Interviewer: What chemical problem does this site pose?

Designer: The target is a bacterial SCP2 sterol-binding domain-containing protein, and the site mixes greasy side chains, especially flexible methionines, with polar amides and loop backbone. A binder has to cover the nonpolar surface without stranding polar groups away from water. Every structure and binding effect described here is computed rather than measured.

Interviewer: The target sequence is: MTRASAWGPASPSDRPRQGDDMADEPMTVAEVFEMMPRRFNGEAATGIDATYQFELTGEGGGTYHVTVGDGSCAVGQGPTDNANITITMQASDYLDMINGRLNPQMAFMAGKLKIKGDMNLALKMQQLFPST

The starting design, a 94-residue minibinder, is: MSLLELVREFRRVLREAIRSNAPVEDIRRALRRYIRRFERYVREEEGASDEHRRIAQLVADGAKIVLGEEDDSDFRMRVVMLAMALTFVVARLE

Predicted structure:
Amino acid sequence: MTRASAWGPASPSDRPRQGDDMADEPMTVAEVFEMMPRRFNGEAATGIDATYQFELTGEGGGTYHVTVGDGSCAVGQGPTDNANITITMQASDYLDMINGRLNPQMAFMAGKLKIKGDMNLALKMQQLFPST
Amino acid sequence: MSLLELVREFRRVLREAIRSNAPVEDIRRALRRYIRRFERYVREEEGASDEHRRIAQLVADGAKIVLGEEDDSDFRMRVVMLAMALTFVVARLE
């Protein structure tokens, strides 16, 4: 399905972004994490019971934790004591990565994607949270 | 040697080390050797494009990040991630 560009509308209104028109508007970090359970690949999560912490630095960032279990995920805001793995990136780099403008392996090599904790969970991350 | 050939060689060395479960010290020595080779390419390869010099430095810097991991188990996993990243570098140079 082709998402038509909404960037073209001349109206610069604070167009309600309440879930029905995302074609040309870049998602914020907060919106990405709000949508994450709907984009989560539950099939890839079989046998995984773990919590990912995302520390997104810079403008528009924040700390989020994502708990994976029973083929689903739950998102919370803020740090958690239960993280099995912590992913650290600048918010802008993270958005580039999920939007397909920054390859995760290249981000790792460039030091833009920093990983602490269970590295097996890092290798599973791309399968659990596919790029949009 | 072209940058493409150098990256392919580095990837091959890492893949063989992974496959054979090479001693950590051997892998660290290989990383140091290739870091020097990529940085020499950056400094000394006449005719290399600015893009190729940037890519060579990117690979060297990535290898340095992996080399800096002190925990042997984490180090081995980062070597795997580096080898995966080199496949994308090869594709970019082809």

Each round is compared with the template, the best design so far. What happens with L58S and L86F together in the binder?

Designer: L58, on helix 3, rests against the target's M109 and A110, while L86, on helix 4, grazes M109. The pair underperforms in silico, and no reliable pose emerges. Serine may give up useful nonpolar contact, but neither mutation can be blamed individually.

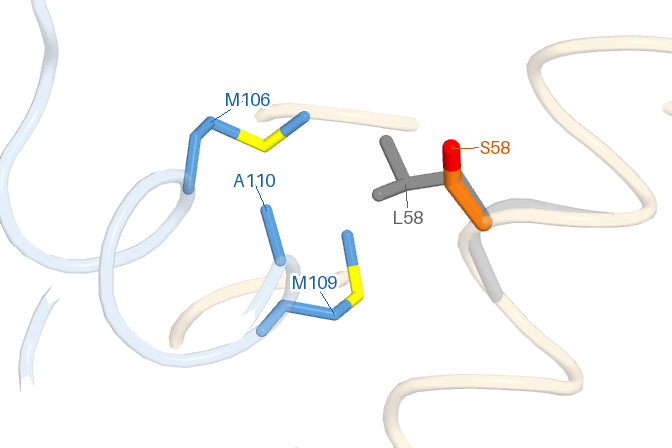
L58S laid onto the template's pose near target M106, M109 and A110, with the old side chain gray, the new one orange and target residues blue. These views use one predicted model apiece and draw its polar contacts as dashes; the description keeps to bonds found in a majority of the models.

Interviewer: What about A85T?

Designer: A85, on helix 4, sits against target Q105 and M109. The mutation is predicted to impair binding. The variant's placement is uncertain, but threonine's branch probably needs more room than this spot offers.

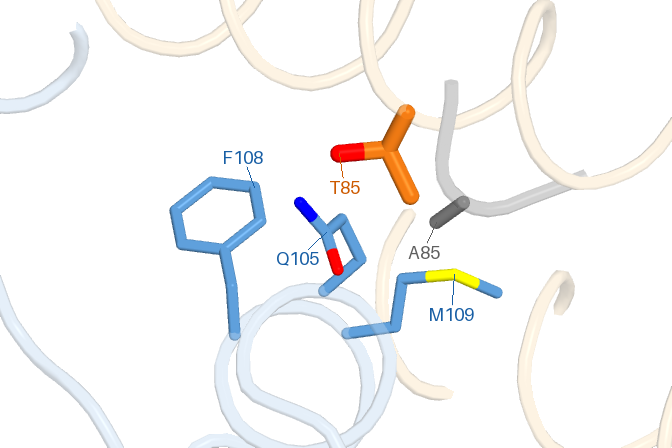
A85T with target Q105, F108 and M109.

Interviewer: How does D74N fare?

Designer: D74, on helix 4, only brushes the target's G117 and M119. The variant outperforms the template by a wide margin in silico and replaces it. N74 hydrogen-bonds to the backbone of G117 and M119 and lies against M119. Unlike aspartate, asparagine can donate hydrogen bonds as well as accept them, and it costs less to remove from water, which likely suits this stretch of backbone.

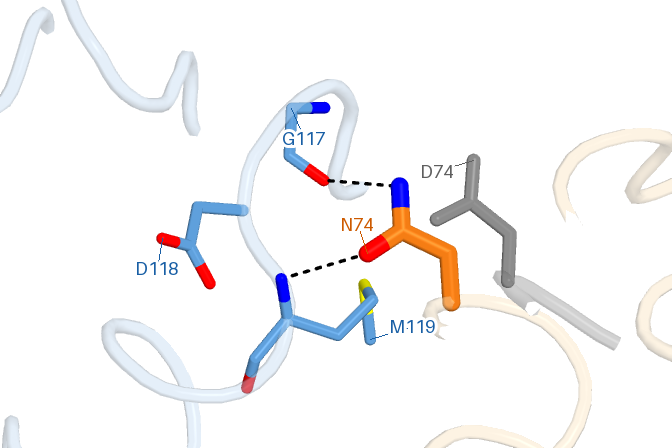
D74N beside target G117, D118 and M119.

Interviewer: And V66L, on helix 3?

Designer: V66 leans on the target's F108. Leucine is predicted to impair binding severely. L66 keeps no stable contact with the target, suggesting that its longer, differently branched shape fits poorly beside the ring.

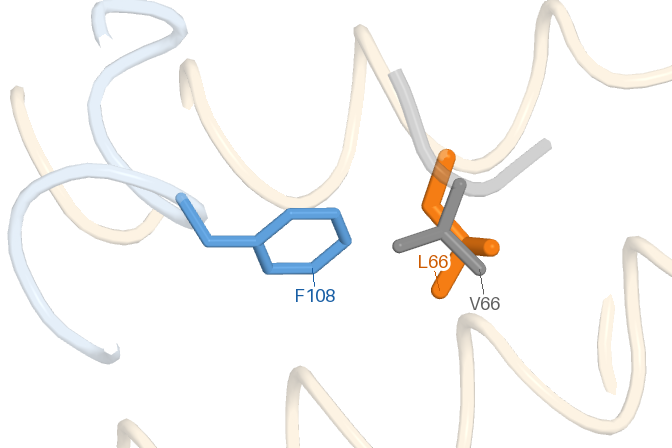
V66L next to target F108.

Interviewer: What does V66A do at the same position?

Designer: It shortens the valine that meets target F108, and it underperforms badly in silico. A66 has no lasting target contact. Binder M81 picks up target A122, but binder V59 loses target M109 and binder R78 loses F108. With both a larger and a smaller residue faring poorly, valine's particular shape seems to help seat the surrounding interface.

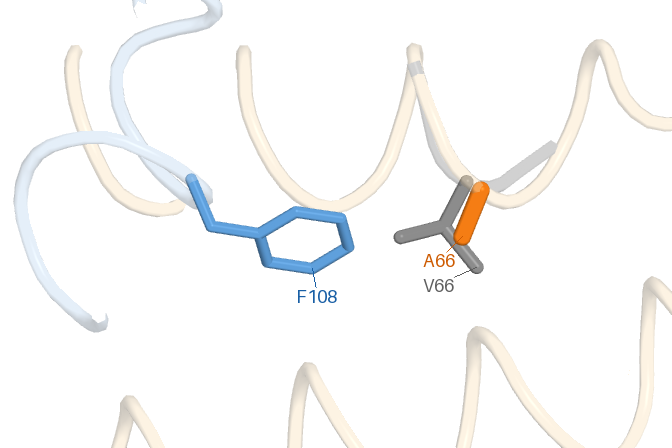
V66A next to target F108.

Interviewer: What happens with G62F?

Designer: G62, on helix 3, makes only glancing contact with target M109. Phenylalanine is predicted to impair binding greatly, and the complex has no dependable arrangement. Glycine may matter for the space it leaves, letting the helix approach the target closely.

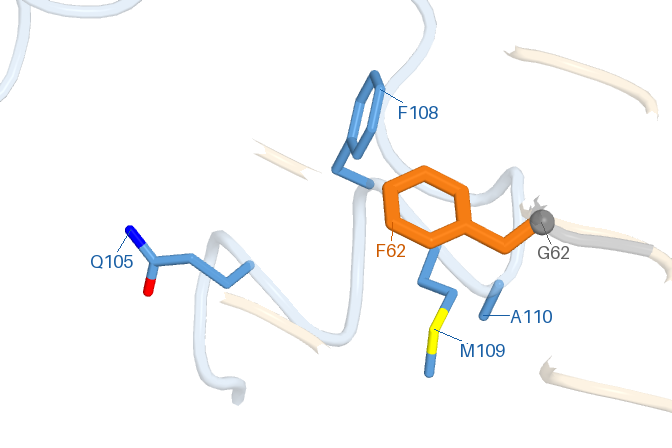
G62F laid onto the template's pose, with target Q105, F108, M109 and A110.

Interviewer: And M77G?

Designer: M77, on helix 4, lies against the target's M119 and L123. Removing its side chain is predicted to improve binding, so M77G joins D74N in the template. G77 scarcely reaches those residues, and binder F88 loses contact with target Q105. The contacts don't explain the gain, though methionine may have been crowding this spot.

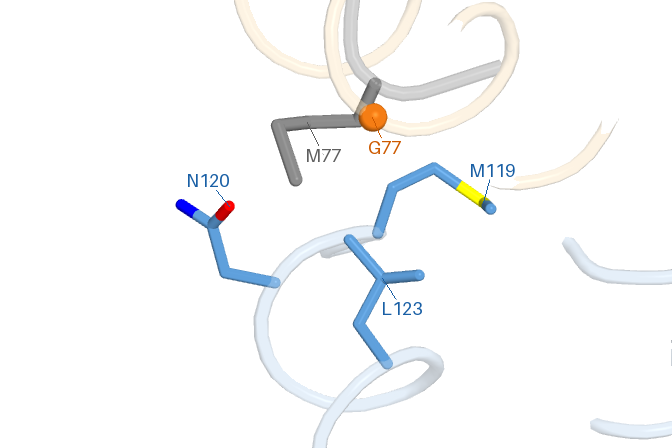
M77G with target M119, N120 and L123.

Interviewer: How does L58F compare?

Designer: It replaces the leucine touching target M109 and A110, and it underperforms in silico. F58 keeps those partners and adds target W7 and M106. However, binder N74 loses its hydrogen bond to the target's M119 backbone, and binder F88 loses M106. The ring may shift the binder, making local contacts at the expense of more valuable ones.

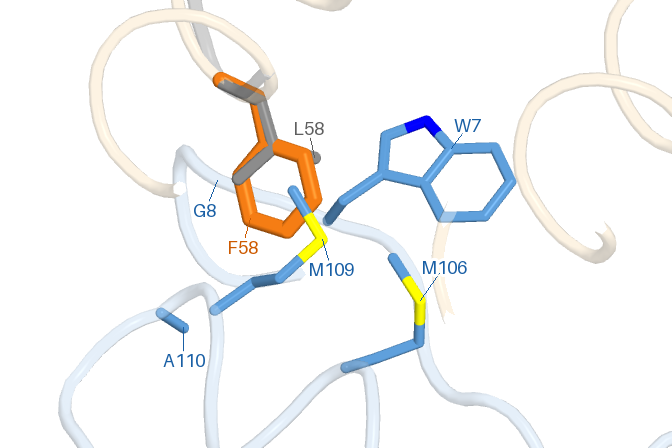
L58F with the old binder laid onto the new pose, showing target W7, G8, M106, M109 and A110.

Interviewer: What about G62W combined with G77I?

Designer: G62 skims target M109, and G77 skims target M119 and L123. In silico, this variant underperforms heavily and cannot be placed with confidence. Tryptophan could be obstructive, as phenylalanine seems to be at 62, but this round doesn't separate its effect from isoleucine's.

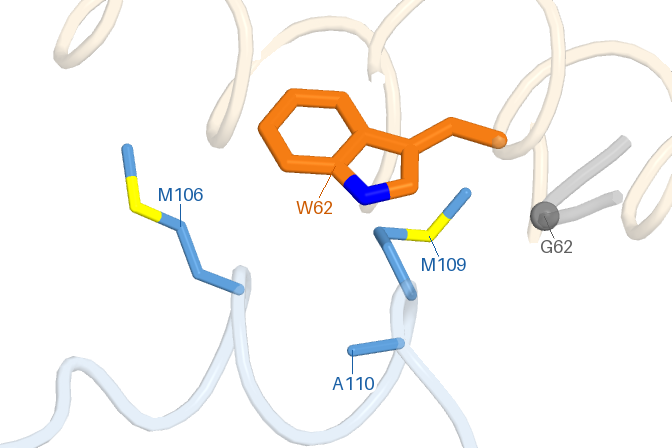
G62W with target M106, M109 and A110.

Interviewer: What comes of N74Y?

Designer: N74 hydrogen-bonds to the target backbone at G117 and M119 and also nestles against M119. Tyrosine is predicted to impair binding. It rests on target G117 and D118 without those hydrogen bonds. Since asparagine also beats aspartate, this position appears to favor a compact, neutral amide.

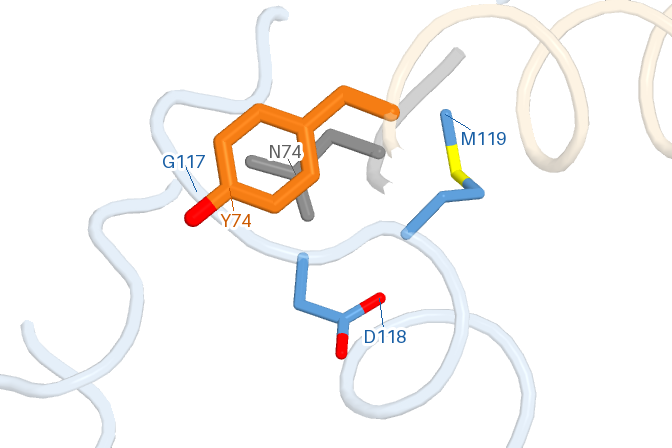
N74Y beside target G117, D118 and M119.

Interviewer: And R78K with M84Q, both on helix 4?

Designer: R78 contacts target F108 and M119 and hydrogen-bonds to the backbone of I115, in a target strand. M84 touches target Q105. The pair outperforms the template in silico, and both mutations are carried forward. K78 keeps arginine's interactions, while Q84 stays against Q105 and adds a hydrogen bond to it. Binder I65 also gains contact with F108, and binder M81 with I115. Pairing amide with amide is a plausible benefit, but the credit belongs to the mutations jointly.

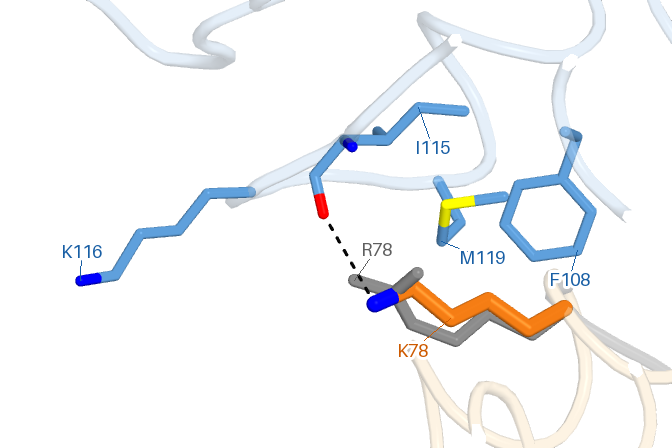
R78K with target F108, I115, K116 and M119.

Interviewer: What does D61L do?

Designer: D61, on helix 3, lightly touches target M109. Predicted binding is essentially unchanged, so the template keeps aspartate. L61 meets target A110, binder G62 forms a backbone-to-backbone hydrogen bond with M109, and binder M81 reaches target M119. These added contacts bring no evident advantage.

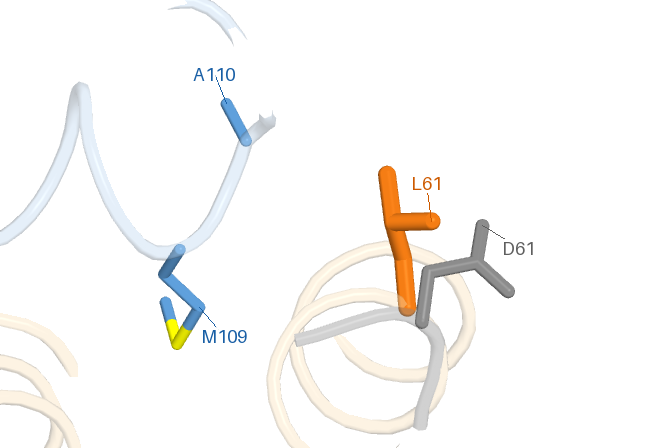
D61L near target M109 and A110.

Interviewer: How about V59Y?

Designer: V59, also on helix 3, sits against target M109. The tyrosine variant underperforms in silico. Y59 still touches M109, and binder M81 gains target M119, so the contacts offer no clear explanation. The large ring may simply be harder to accommodate.

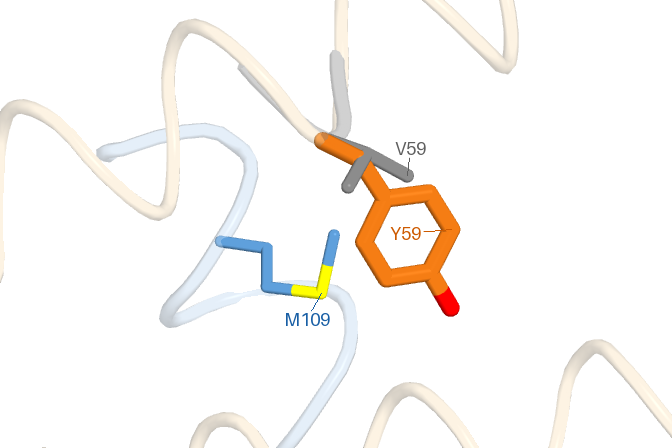
V59Y beside target M109.

Interviewer: And M81V?

Designer: M81, on helix 4, reaches the target's F108, I115 and L123. Valine performs about as well in silico and isn't adopted. V81 touches target Q105 and F108, which suggests that a smaller nonpolar residue can serve here with a different set of neighbors.

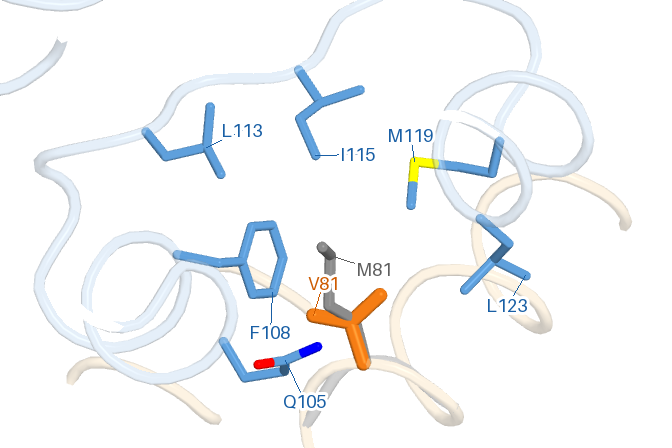
M81V among target Q105, F108, L113, I115, M119 and L123.

Interviewer: What happens when G62N comes with A85Y?

Designer: G62 just grazes target M109, while A85 is tucked against target Q105 and M109. Together the mutations are predicted to impair binding sharply, leaving no trustworthy pose. Both add bulk near M109, so crowding is a reasonable guess, though either or both could be responsible.

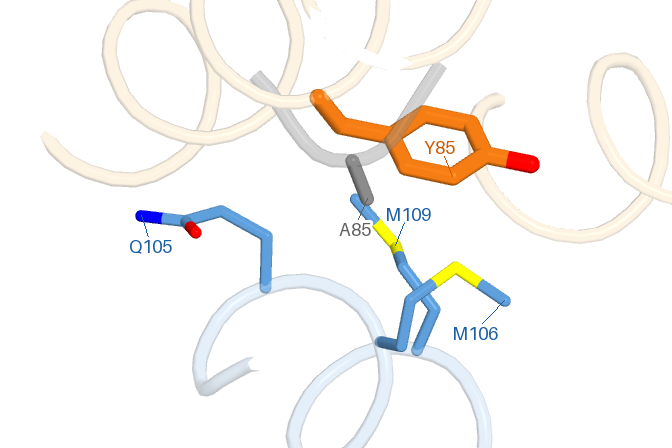
A85Y with target Q105, M106 and M109.

Interviewer: What about F88E?

Designer: F88, on helix 4, covers the target's N103 and M106. The variant comes out roughly level in silico, and phenylalanine stays. E88 retains contact with M106, which binder R92 now touches too. The position may be exposed enough to tolerate a charge, with arginine making up some of the lost coverage.

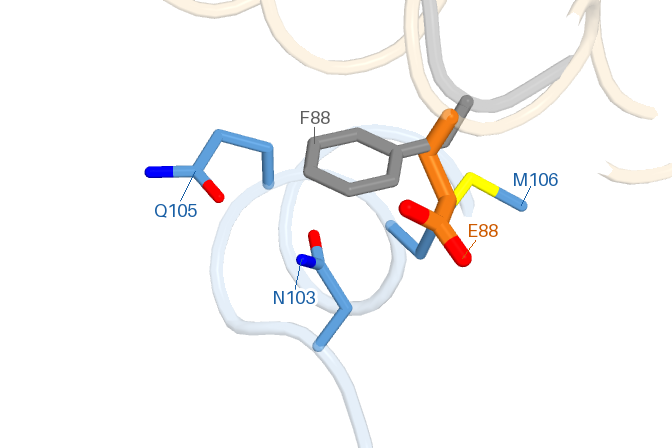
F88E near target N103, Q105 and M106.

Interviewer: How does L58V fare?

Designer: L58 contacts target M109 and A110. Valine makes little difference to predicted binding, so the template stands. V58 keeps only A110, while binder M81 gains target M119. Given the result with phenylalanine, a modest aliphatic side chain seems the better fit here.

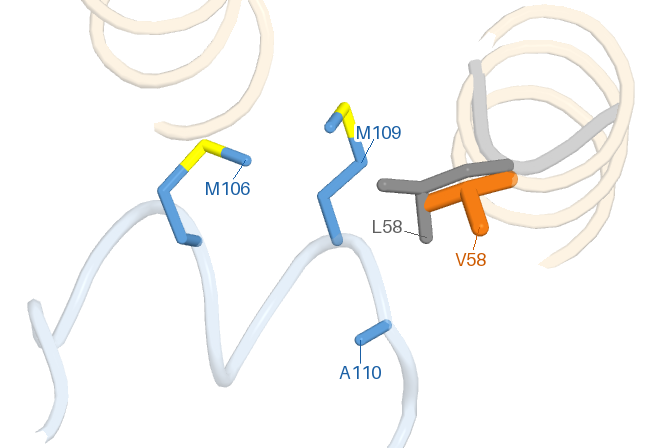
L58V with target M106, M109 and A110.

Interviewer: And K78F?

Designer: K78 lies along target F108 and M119 and hydrogen-bonds to the target's I115 backbone. This mutation is predicted to impair binding. F78 touches the same residues but cannot make that bond, and binder M81 trades I115 for M119. Lysine and arginine probably suit the position because each offers a nonpolar stem ending in a hydrogen-bond donor.

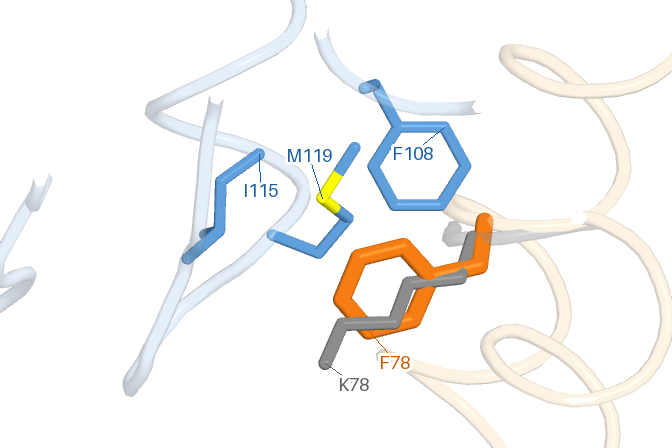
K78F with target F108, I115 and M119.

Interviewer: What does A85R do?

Designer: It replaces the alanine facing target Q105 and M109, and it underperforms drastically in silico. There is no reliable pose to inspect. Since even threonine is unfavorable here, a long, charged side chain likely finds neither enough room nor a suitable partner.

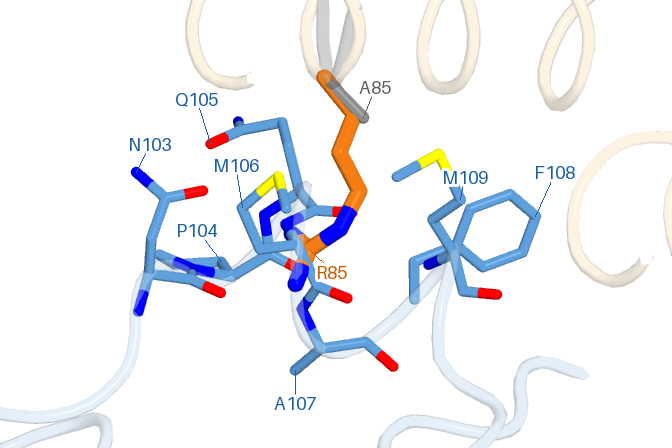
A85R laid onto the template's pose, with target residues N103 through M109.

Interviewer: Which design is best overall?

Designer: The one carrying D74N, M77G, R78K and M84Q, which far outperforms the starting design in silico and has a confidently predicted interface. Its sequence is: MSLLELVREFRRVLREAIRSNAPVEDIRRALRRYIRRFERYVREEEGASDEHRRIAQLVADGAKIVLGEEDDSNFRGKVVMLAQALTFVVARLE

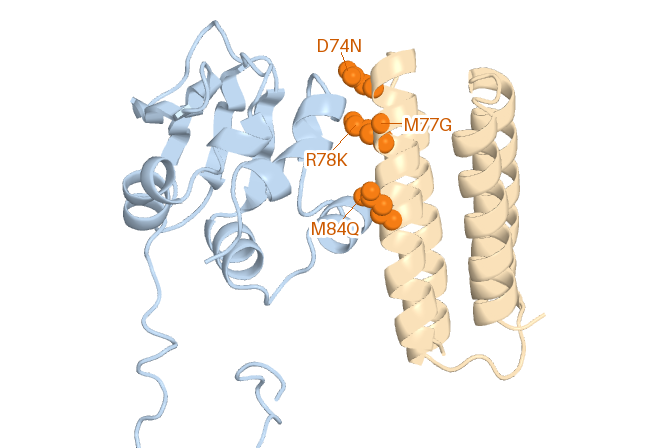
The whole final complex, with the target pale blue, the binder pale orange and the side chains that differ from the start as orange spheres.

Interviewer: So what does this target want from a binder?

Designer: The predictions favor closely fitted nonpolar contact from helices 3 and 4. Binder I65, V66 and M81 meet target F108, while binder L58, V59, L82 and A85 surround target M109. Binder V80 and M81 touch target L123, and binder F88 and V89 cover target M106. Shape matters: valine is preferred over leucine or alanine at 66, and positions 62 and 85 do best as glycine and alanine. Glycine also beats methionine at 77.

Around that surface, the predictions favor well-placed hydrogen bonds: asparagine at 74 for the target's G117 and M119 backbone, a long donor at 78 for its I115 backbone, and glutamine at 84 for its Q105, although Q84 is assessed only alongside K78. There is some latitude, with valine tolerated at 58 or 81, leucine at 61 and glutamate at 88. The things to avoid are added bulk at 62 or 85, aspartate at 74, and aromatic rings at 58, 59, 74 or 78, even when the ring touches more of the target.